Student: The target is a CARD domain-containing protein from Silurus, possibly just one domain of it, and the binder is a nanobody.

Target sequence: MAAEQLSKVRLCLIESVNVAALNDLIDCLRAIDPPVLSNREANQIQQGHQVTEDKTGLLVDMVSKKGNNASTHLFDILKLRHRDIFQGLPLDQAVDRNSYEHMDTNQYNYR

Starting nanobody: QVQLQESGGGLVQPGGSLRLSCAASGTDVSDTFMGWYRQAPGKERELVASISVSGRIRYAESVEGRFTISRDNVKNTLYLQMNSLKPEDTAMYYCRDQLTRSWGQGTQVTVSS

Folding the sequences together gives this model.
Amino acid sequence: MAAEQLSKVRLCLIESVNVAALNDLIDCLRAIDPPVLSNREANQIQQGHQVTEDKTGLLVDMVSKKGNNASTHLFDILKLRHRDIFQGLPLDQAVDRNSYEHMDTNQYNYR
Amino acid sequence: QVQLQESGGGLVQPGGSLRLSCAASGTDVSDTFMGWYRQAPGKERELVASISVSGRIRYAESVEGRFTISRDNVKNTLYLQMNSLKPEDTAMYYCRDQLTRSWGQGTQVTVSS
């Protein structure tokens, strides 16, 4: 489950995400439609903390609490735009392949 | 620099079909979150269909079952197949790369007897 995987790699993300990557992740998560982060949530992350590590932790916590679709979007953005960070994450490929089911509660279709 | 060019709009009768194309350059349509939007006169621009990096698709309720979004990674092109068109589908249709917030110029679709 993508949300569980995101929670598991929380510390790794805190250690690897710098200011530029954090701002890019927040911007991307606001930009997709419908957004994963609202303007209010993005502001809460960026204005409520002084250090990037705390902002990254809050980002991960907010996204993982929003569920598997939101967490998948964050991993997709990392894989596409921050490949060095993504490749350093200790993700269990066998768990991902064998244990996850998609939540089909929105109007999503595969191609 | 992302450039998006829509085509395939036109005048069609109710119940008819059109296929919109969006040719992309400066980005790969498979490497971003793409969407089709429309704007009728006097209304706000609204999302019609979207496709994520991983291929997850979402439709507006008003078009579900009638419209199909797809992409061709070889041609670097996003498509919107529009079937069973209704007069309320009349609008300017826009292609968007959501991550760069880039818009195309739009293509007009008019559904009229």

Where is the site?

Tutor: It spans helical target residues, including D27, C28, H73, D76, I77 and L80, and a loop carrying I32, D33 and P34. Numbering runs sequentially along each chain, with no antibody scheme. Every structure and binding outcome here is a prediction from a modeled interface, not a measurement. Each mutant is made from the best design so far, the incumbent, and compared with it.

Student: The binder's S50, in CDR2, just grazes target D33. How would S50->T change predicted engagement?

Tutor: It weakens it greatly, leaving no reliable pose. Threonine adds only a methyl group, so this spot may be cramped.

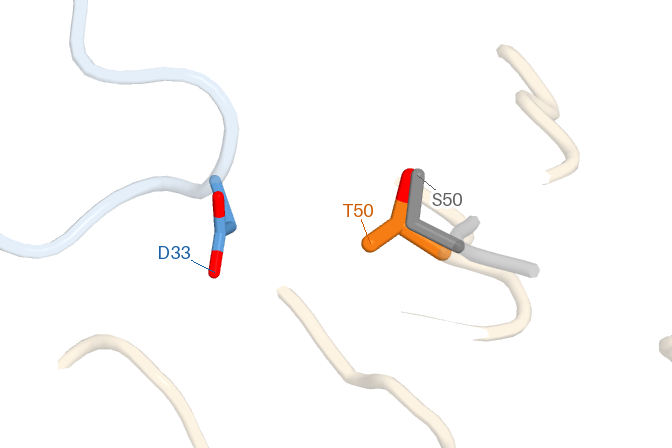
S50->T beside target D33, with the old side chain gray, the new one orange and target residues blue. Dashes in these pictures mark polar contacts in a single prediction; only those that persist from model to model count as bonds in the text.

Student: Binder V53, also in CDR2, rests against target D76. What does V53->N do to predicted affinity?

Tutor: It leaves it about the same, so valine stays. The pose shifts and asparagine only skims target D76 and L80, which suggests that a polar amide offers no advantage here.

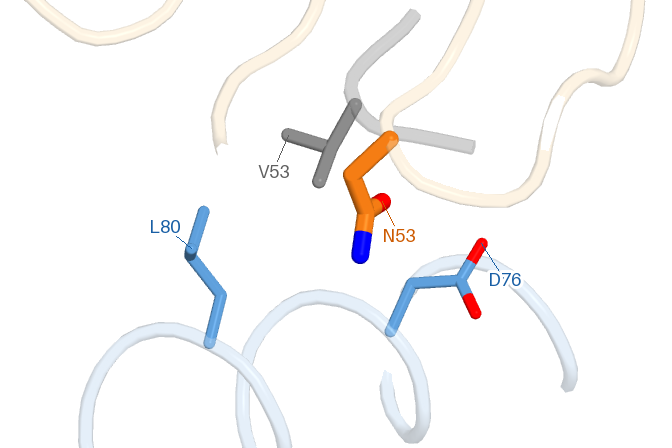
V53->N with target D76 and L80.

Student: Binder I57 in CDR2 has no consistent contact with the target. Is I57->V predicted to be a poorer binder than the incumbent?

Tutor: No, a better one, and it becomes the incumbent. The pose shifts, but valine has no lasting contact either, so the contacts don't explain the gain.

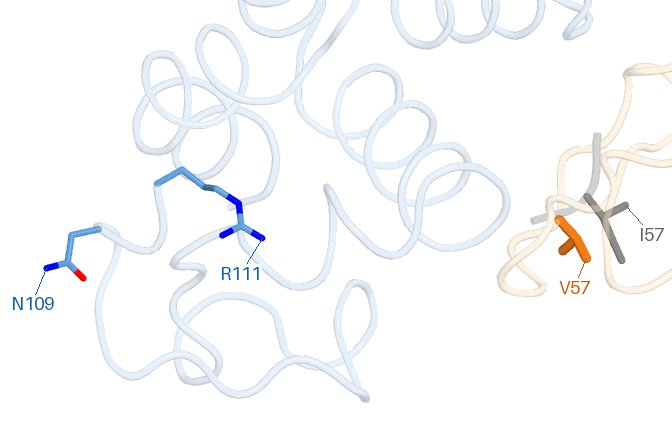
I57->V with target N109 and R111.

Student: Binder S54 in CDR2 hydrogen-bonds to target D76. True or false: S54->K would outperform the incumbent in the predictions.

Tutor: False, it would underperform badly, with no dependable pose. Lysine's charge complements aspartate, but its long chain probably cannot reproduce serine's close-range bond.

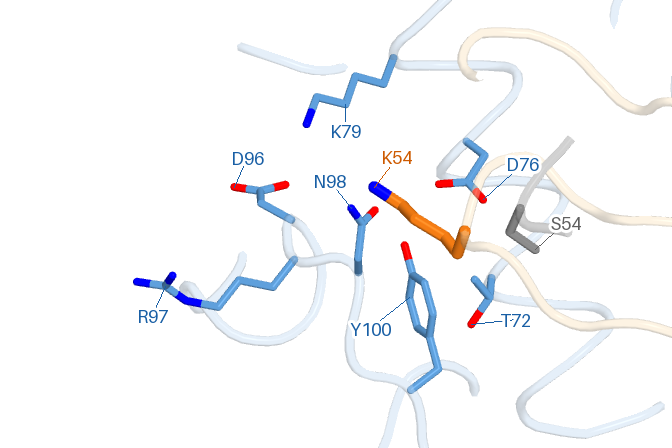
S54->K amid target residues including T72, D76, K79 and Y100.

Student: In CDR3, binder L99 sits against target C28. How would L99->K alter modeled engagement?

Tutor: It weakens it sharply, and no convincing pose emerges. Cysteine is a largely nonpolar partner, so a charged side chain is likely a poor match.

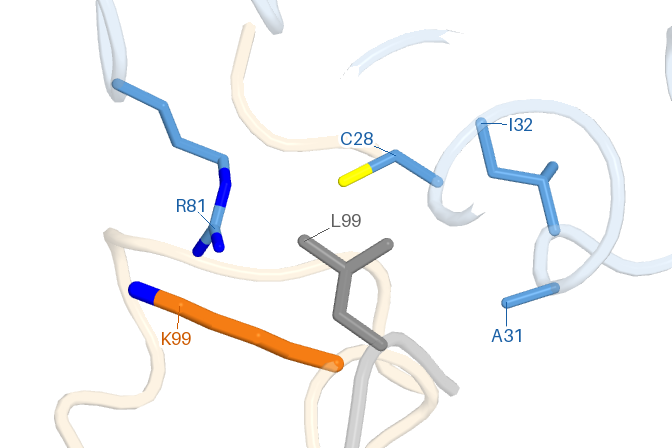
L99->K, overlaid on the earlier pose, with target C28, A31, I32 and R81.

Student: Binder F33 in CDR1 nestles against target I32, H73 and I77. What does F33->L do to expected affinity?

Tutor: It reduces it greatly, and the binder has no trustworthy placement. Leucine is hydrophobic too, but presumably lacks the broad, flat face needed to span that patch.

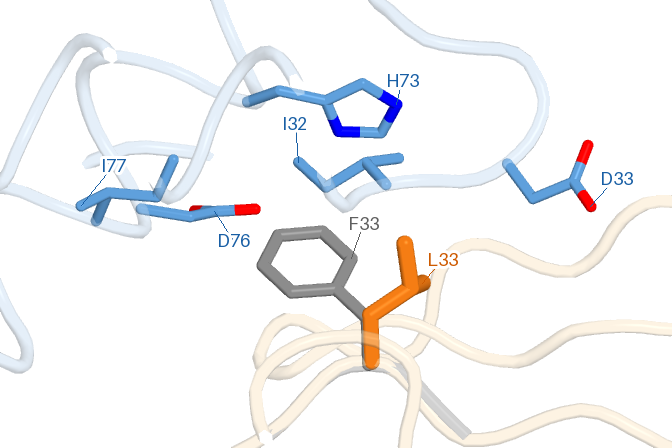
F33->L, overlaid on the earlier pose, with target I32, D33, H73, D76 and I77.

Student: Back to binder S54 and its bond to target D76. Is S54->N a poorer binder in the model?

Tutor: Yes, poorer. The pose moves, and asparagine lies against target Y100 without bonding to D76. Being polar is apparently not enough at this position.

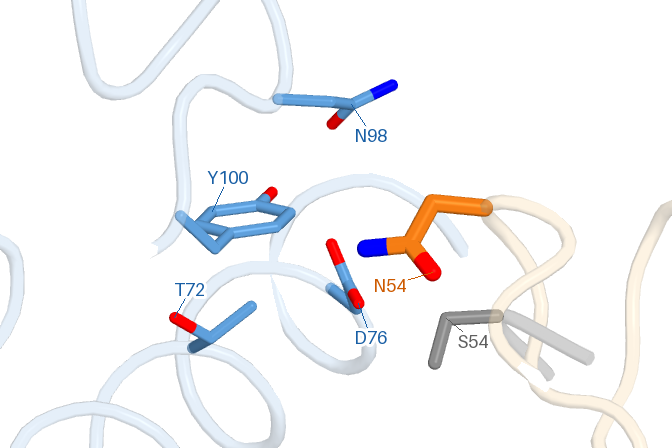
S54->N with target T72, D76, N98 and Y100.

Student: True or false: S54->L, putting a hydrocarbon in place of the hydroxyl that bonds to target D76, is predicted to beat the incumbent.

Tutor: False, it falls far behind and has no reliable pose. Leucine's side chain cannot donate a hydrogen bond, and its bulk may crowd the carboxylate.

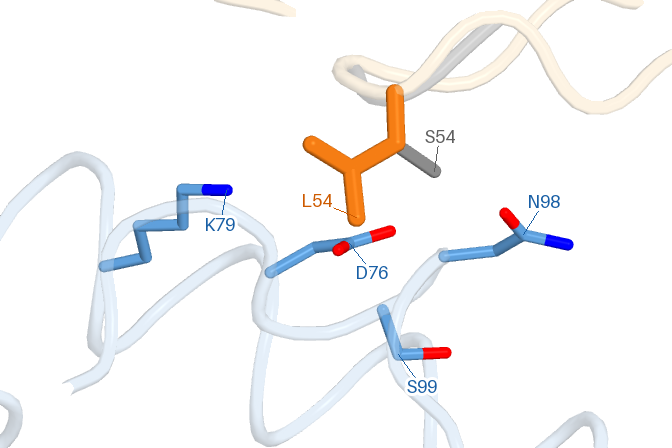
S54->L, overlaid on the earlier pose, with target D76, K79, N98 and S99.

Student: How would L99->I, an isomer of the binder leucine touching target C28, change computed engagement?

Tutor: It weakens it. Isoleucine keeps C28 and reaches target L80 and R81, but the pose shifts. Binder F33 gains contact with target D76, and binder S50 bonds to the backbone of target D33. Meanwhile binder D31 loses target L80, and binder R101 loses both its salt bridge to target D27 and its contact with A31. Those losses seem to outweigh the gains.

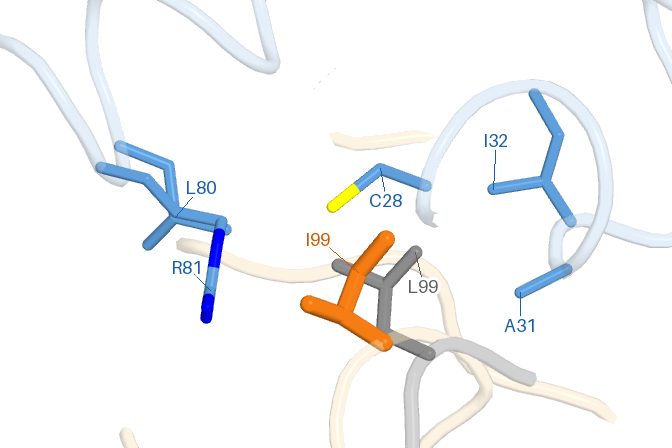
L99->I with target C28, A31, I32, L80 and R81.

Student: In the incumbent, that R101 in CDR3 still pairs with target D27 and leans on A31. What does R101->Y do to predicted affinity?

Tutor: It reduces it drastically, with no credible pose. Neutral tyrosine cannot form the salt bridge, which is the likely cause.

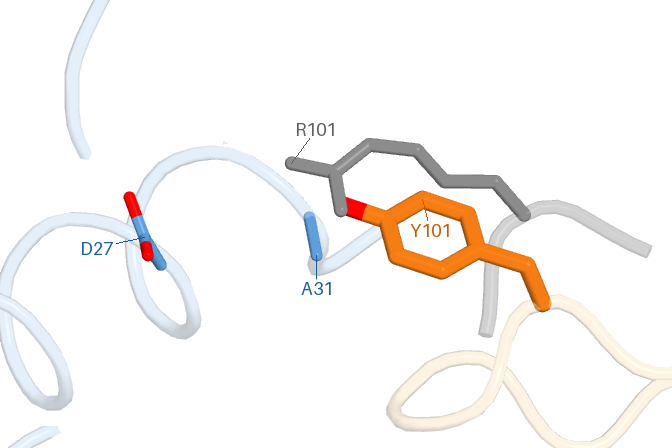
R101->Y with target D27 and A31.

Student: Is S54->Q, a longer polar replacement for the binder serine bonded to target D76, expected to bind more poorly?

Tutor: Yes, more poorly. Glutamine keeps a hydrogen bond to D76 and touches target T72. The pose shifts, however, with binder S50 gaining a bond to the backbone of target D33 and binder R101 leaving target A31. The bond alone seems insufficient when a larger side chain supplies it.

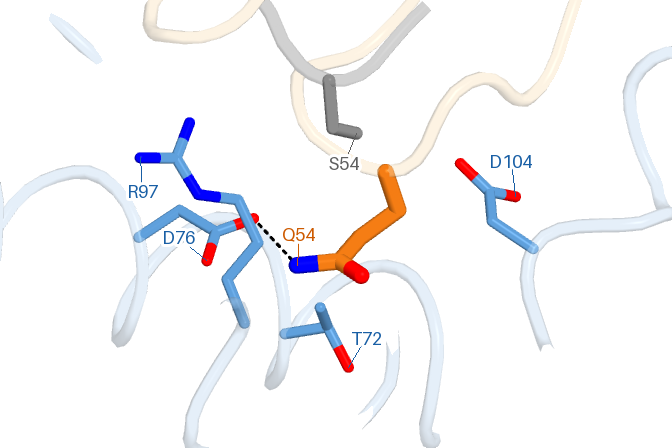
S54->Q with target T72, D76, R97 and D104.

Student: True or false: S54->T, which retains a hydroxyl like the one bonding to target D76, would outperform the incumbent in the model.

Tutor: False, it would do far worse, with no pose to trust. Even an added methyl is costly, which suggests that serine's small, unbranched shape matters along with its hydroxyl.

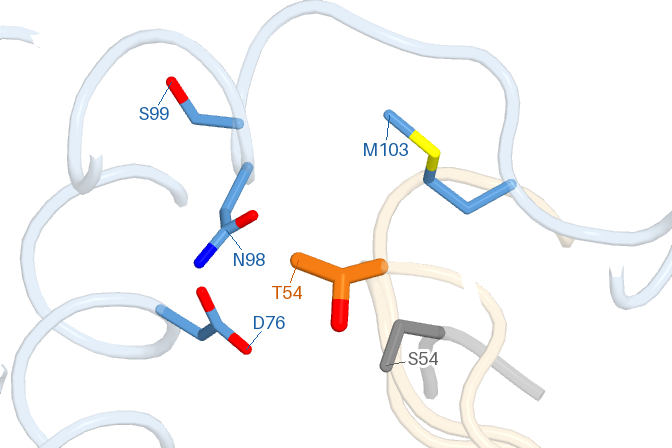
S54->T with target D76, N98, S99 and M103.

Student: Binder T32 in CDR1 only brushes target L80. How would T32->D affect predicted engagement?

Tutor: It weakens it severely, and no dependable pose is found. So faint a contact hardly explains that. Aspartate might disturb the loop that presents binder F33, but this is conjecture.

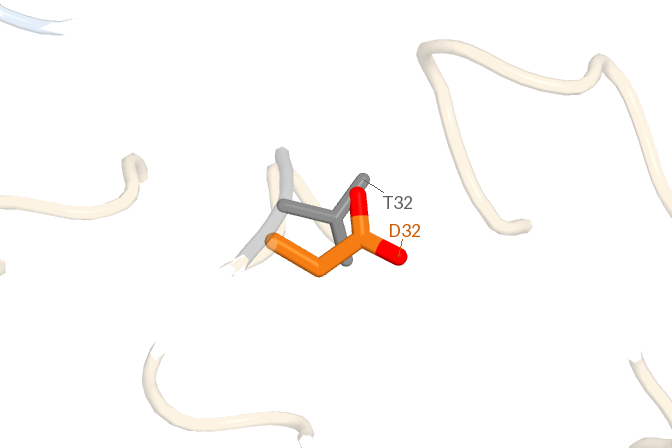
T32->D, overlaid on the earlier pose, with no target residue near enough to draw.

Student: What does L99->G, removing the binder side chain that meets target C28, do to modeled affinity?

Tutor: It reduces it steeply, leaving no convincing placement. Glycine offers no side chain to pack and may loosen CDR3. Taken with lysine and isoleucine, this suggests the position needs both leucine's nonpolar bulk and its shape.

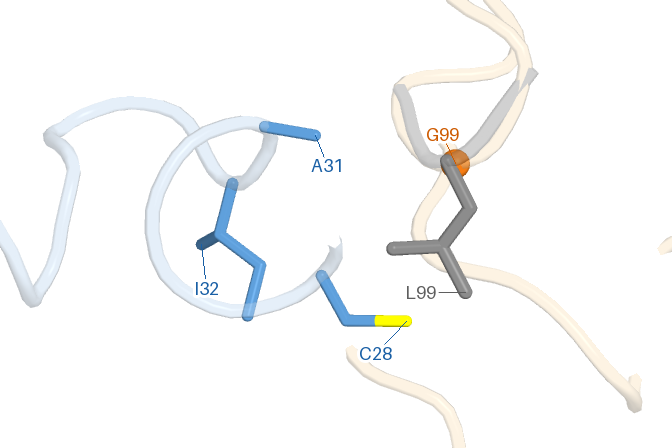
L99->G, overlaid on the earlier pose, with target C28, A31 and I32.

Student: Binder R56 in CDR2 hydrogen-bonds to target N69 in the starting design, but in the incumbent it merely grazes target T72 and N98. Is R56->N predicted to be a poorer binder?

Tutor: No, a better one, and it takes over as incumbent, keeping V57. Asparagine only lightly touches target N69 and T72, so the contacts say little. Shedding a long, charged side chain that does little at the interface may be the benefit.

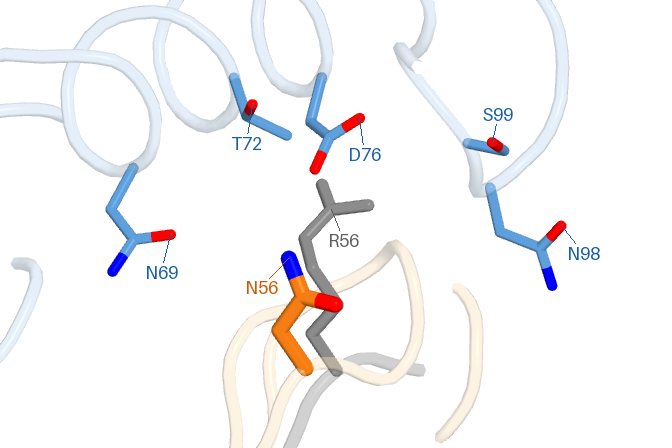
R56->N with target N69, T72, D76, N98 and S99.

Student: True or false: V53->P, replacing the binder valine that rests on target D76, is expected to outperform this incumbent.

Tutor: True, and it is carried forward with N56 and V57. Proline presses against both target D76 and L80, which asparagine only skims. Its compact nonpolar ring probably fits there more snugly, and it may also stiffen the loop next to binder S54.

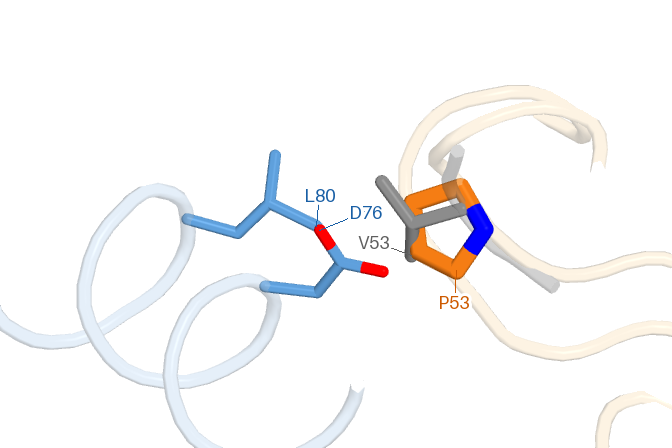
V53->P with target D76 and L80.

Student: How would F33->A, trimming away the binder ring that contacts target I32, H73 and I77, change computed engagement?

Tutor: It weakens it greatly, with no reliable pose. A methyl group likely leaves that patch uncovered. Together with the leucine mutant, this points to a need for a large, probably aromatic, side chain.

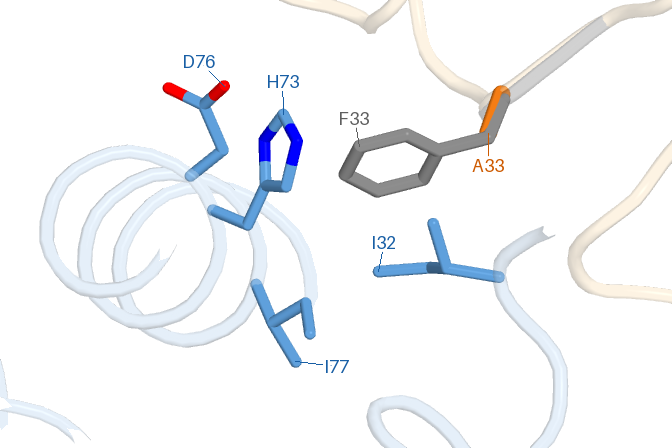
F33->A, overlaid on the earlier pose, with target I32, H73, D76 and I77.

Student: Binder N56 now makes only glancing contact with target T72. What does N56->I do to predicted affinity?

Tutor: It raises it, giving a new incumbent. Isoleucine settles against target N69, T72 and H73, while the pose shifts and binder R101 loses contact with target A31. Those three residues are polar but also offer carbon surfaces, which a branched hydrophobic side chain probably covers better than arginine or asparagine.

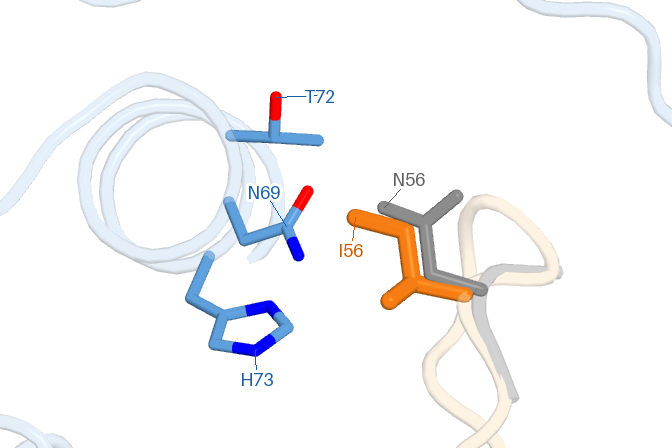
N56->I with target N69, T72 and H73, the old binder overlaid on the new pose.

Student: Which design is best overall?

Tutor: That last incumbent, which is V53->P + R56->I + I57->V relative to the start. All three swaps lie in CDR2. It is predicted to bind far better than the starting nanobody, and its interface is modeled with confidence.

Final sequence: QVQLQESGGGLVQPGGSLRLSCAASGTDVSDTFMGWYRQAPGKERELVASISPSGIVRYAESVEGRFTISRDNVKNTLYLQMNSLKPEDTAMYYCRDQLTRSWGQGTQVTVSS

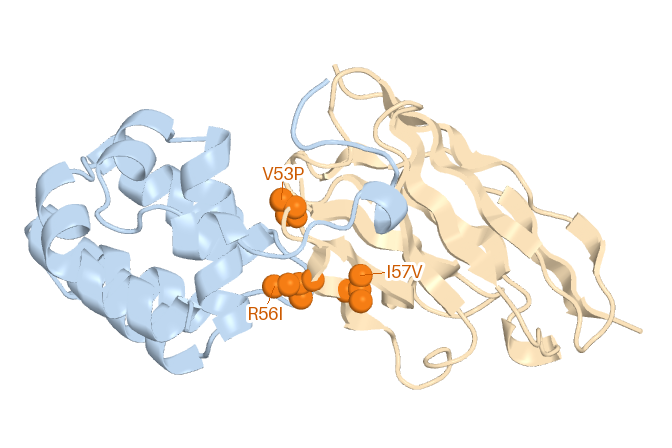
The final complex, with the target pale blue, the binder pale orange and side chains that differ from the start as orange spheres.

Student: So what does this target want from a binder?

Tutor: The predictions favor keeping four binder residues: aromatic F33 over target I32, H73 and I77; small S54, bonding to target D76 through both side chain and backbone; nonpolar L99 against target C28; and positive R101 paired with target D27.

They also favor compact nonpolar side chains in CDR2, with proline at 53 against target D76 and L80 and isoleucine at 56 against target N69, T72 and H73. Valine is preferred at 57, for no reason the contacts reveal.

Other binder residues contribute contacts but are untested. Y37, L47 and Q98 gather around target D33, with Y37 and Q98 supplying hydrogen bonds. R58 meets target P34, and D31 meets target L80.

The predictions argue against enlarging S54, shrinking F33, changing the shape or polarity of L99, or trading R101's charge for tyrosine. They also disfavor threonine at 50 and aspartate at 32, so even a binder residue that hardly touches this target may not be free to change.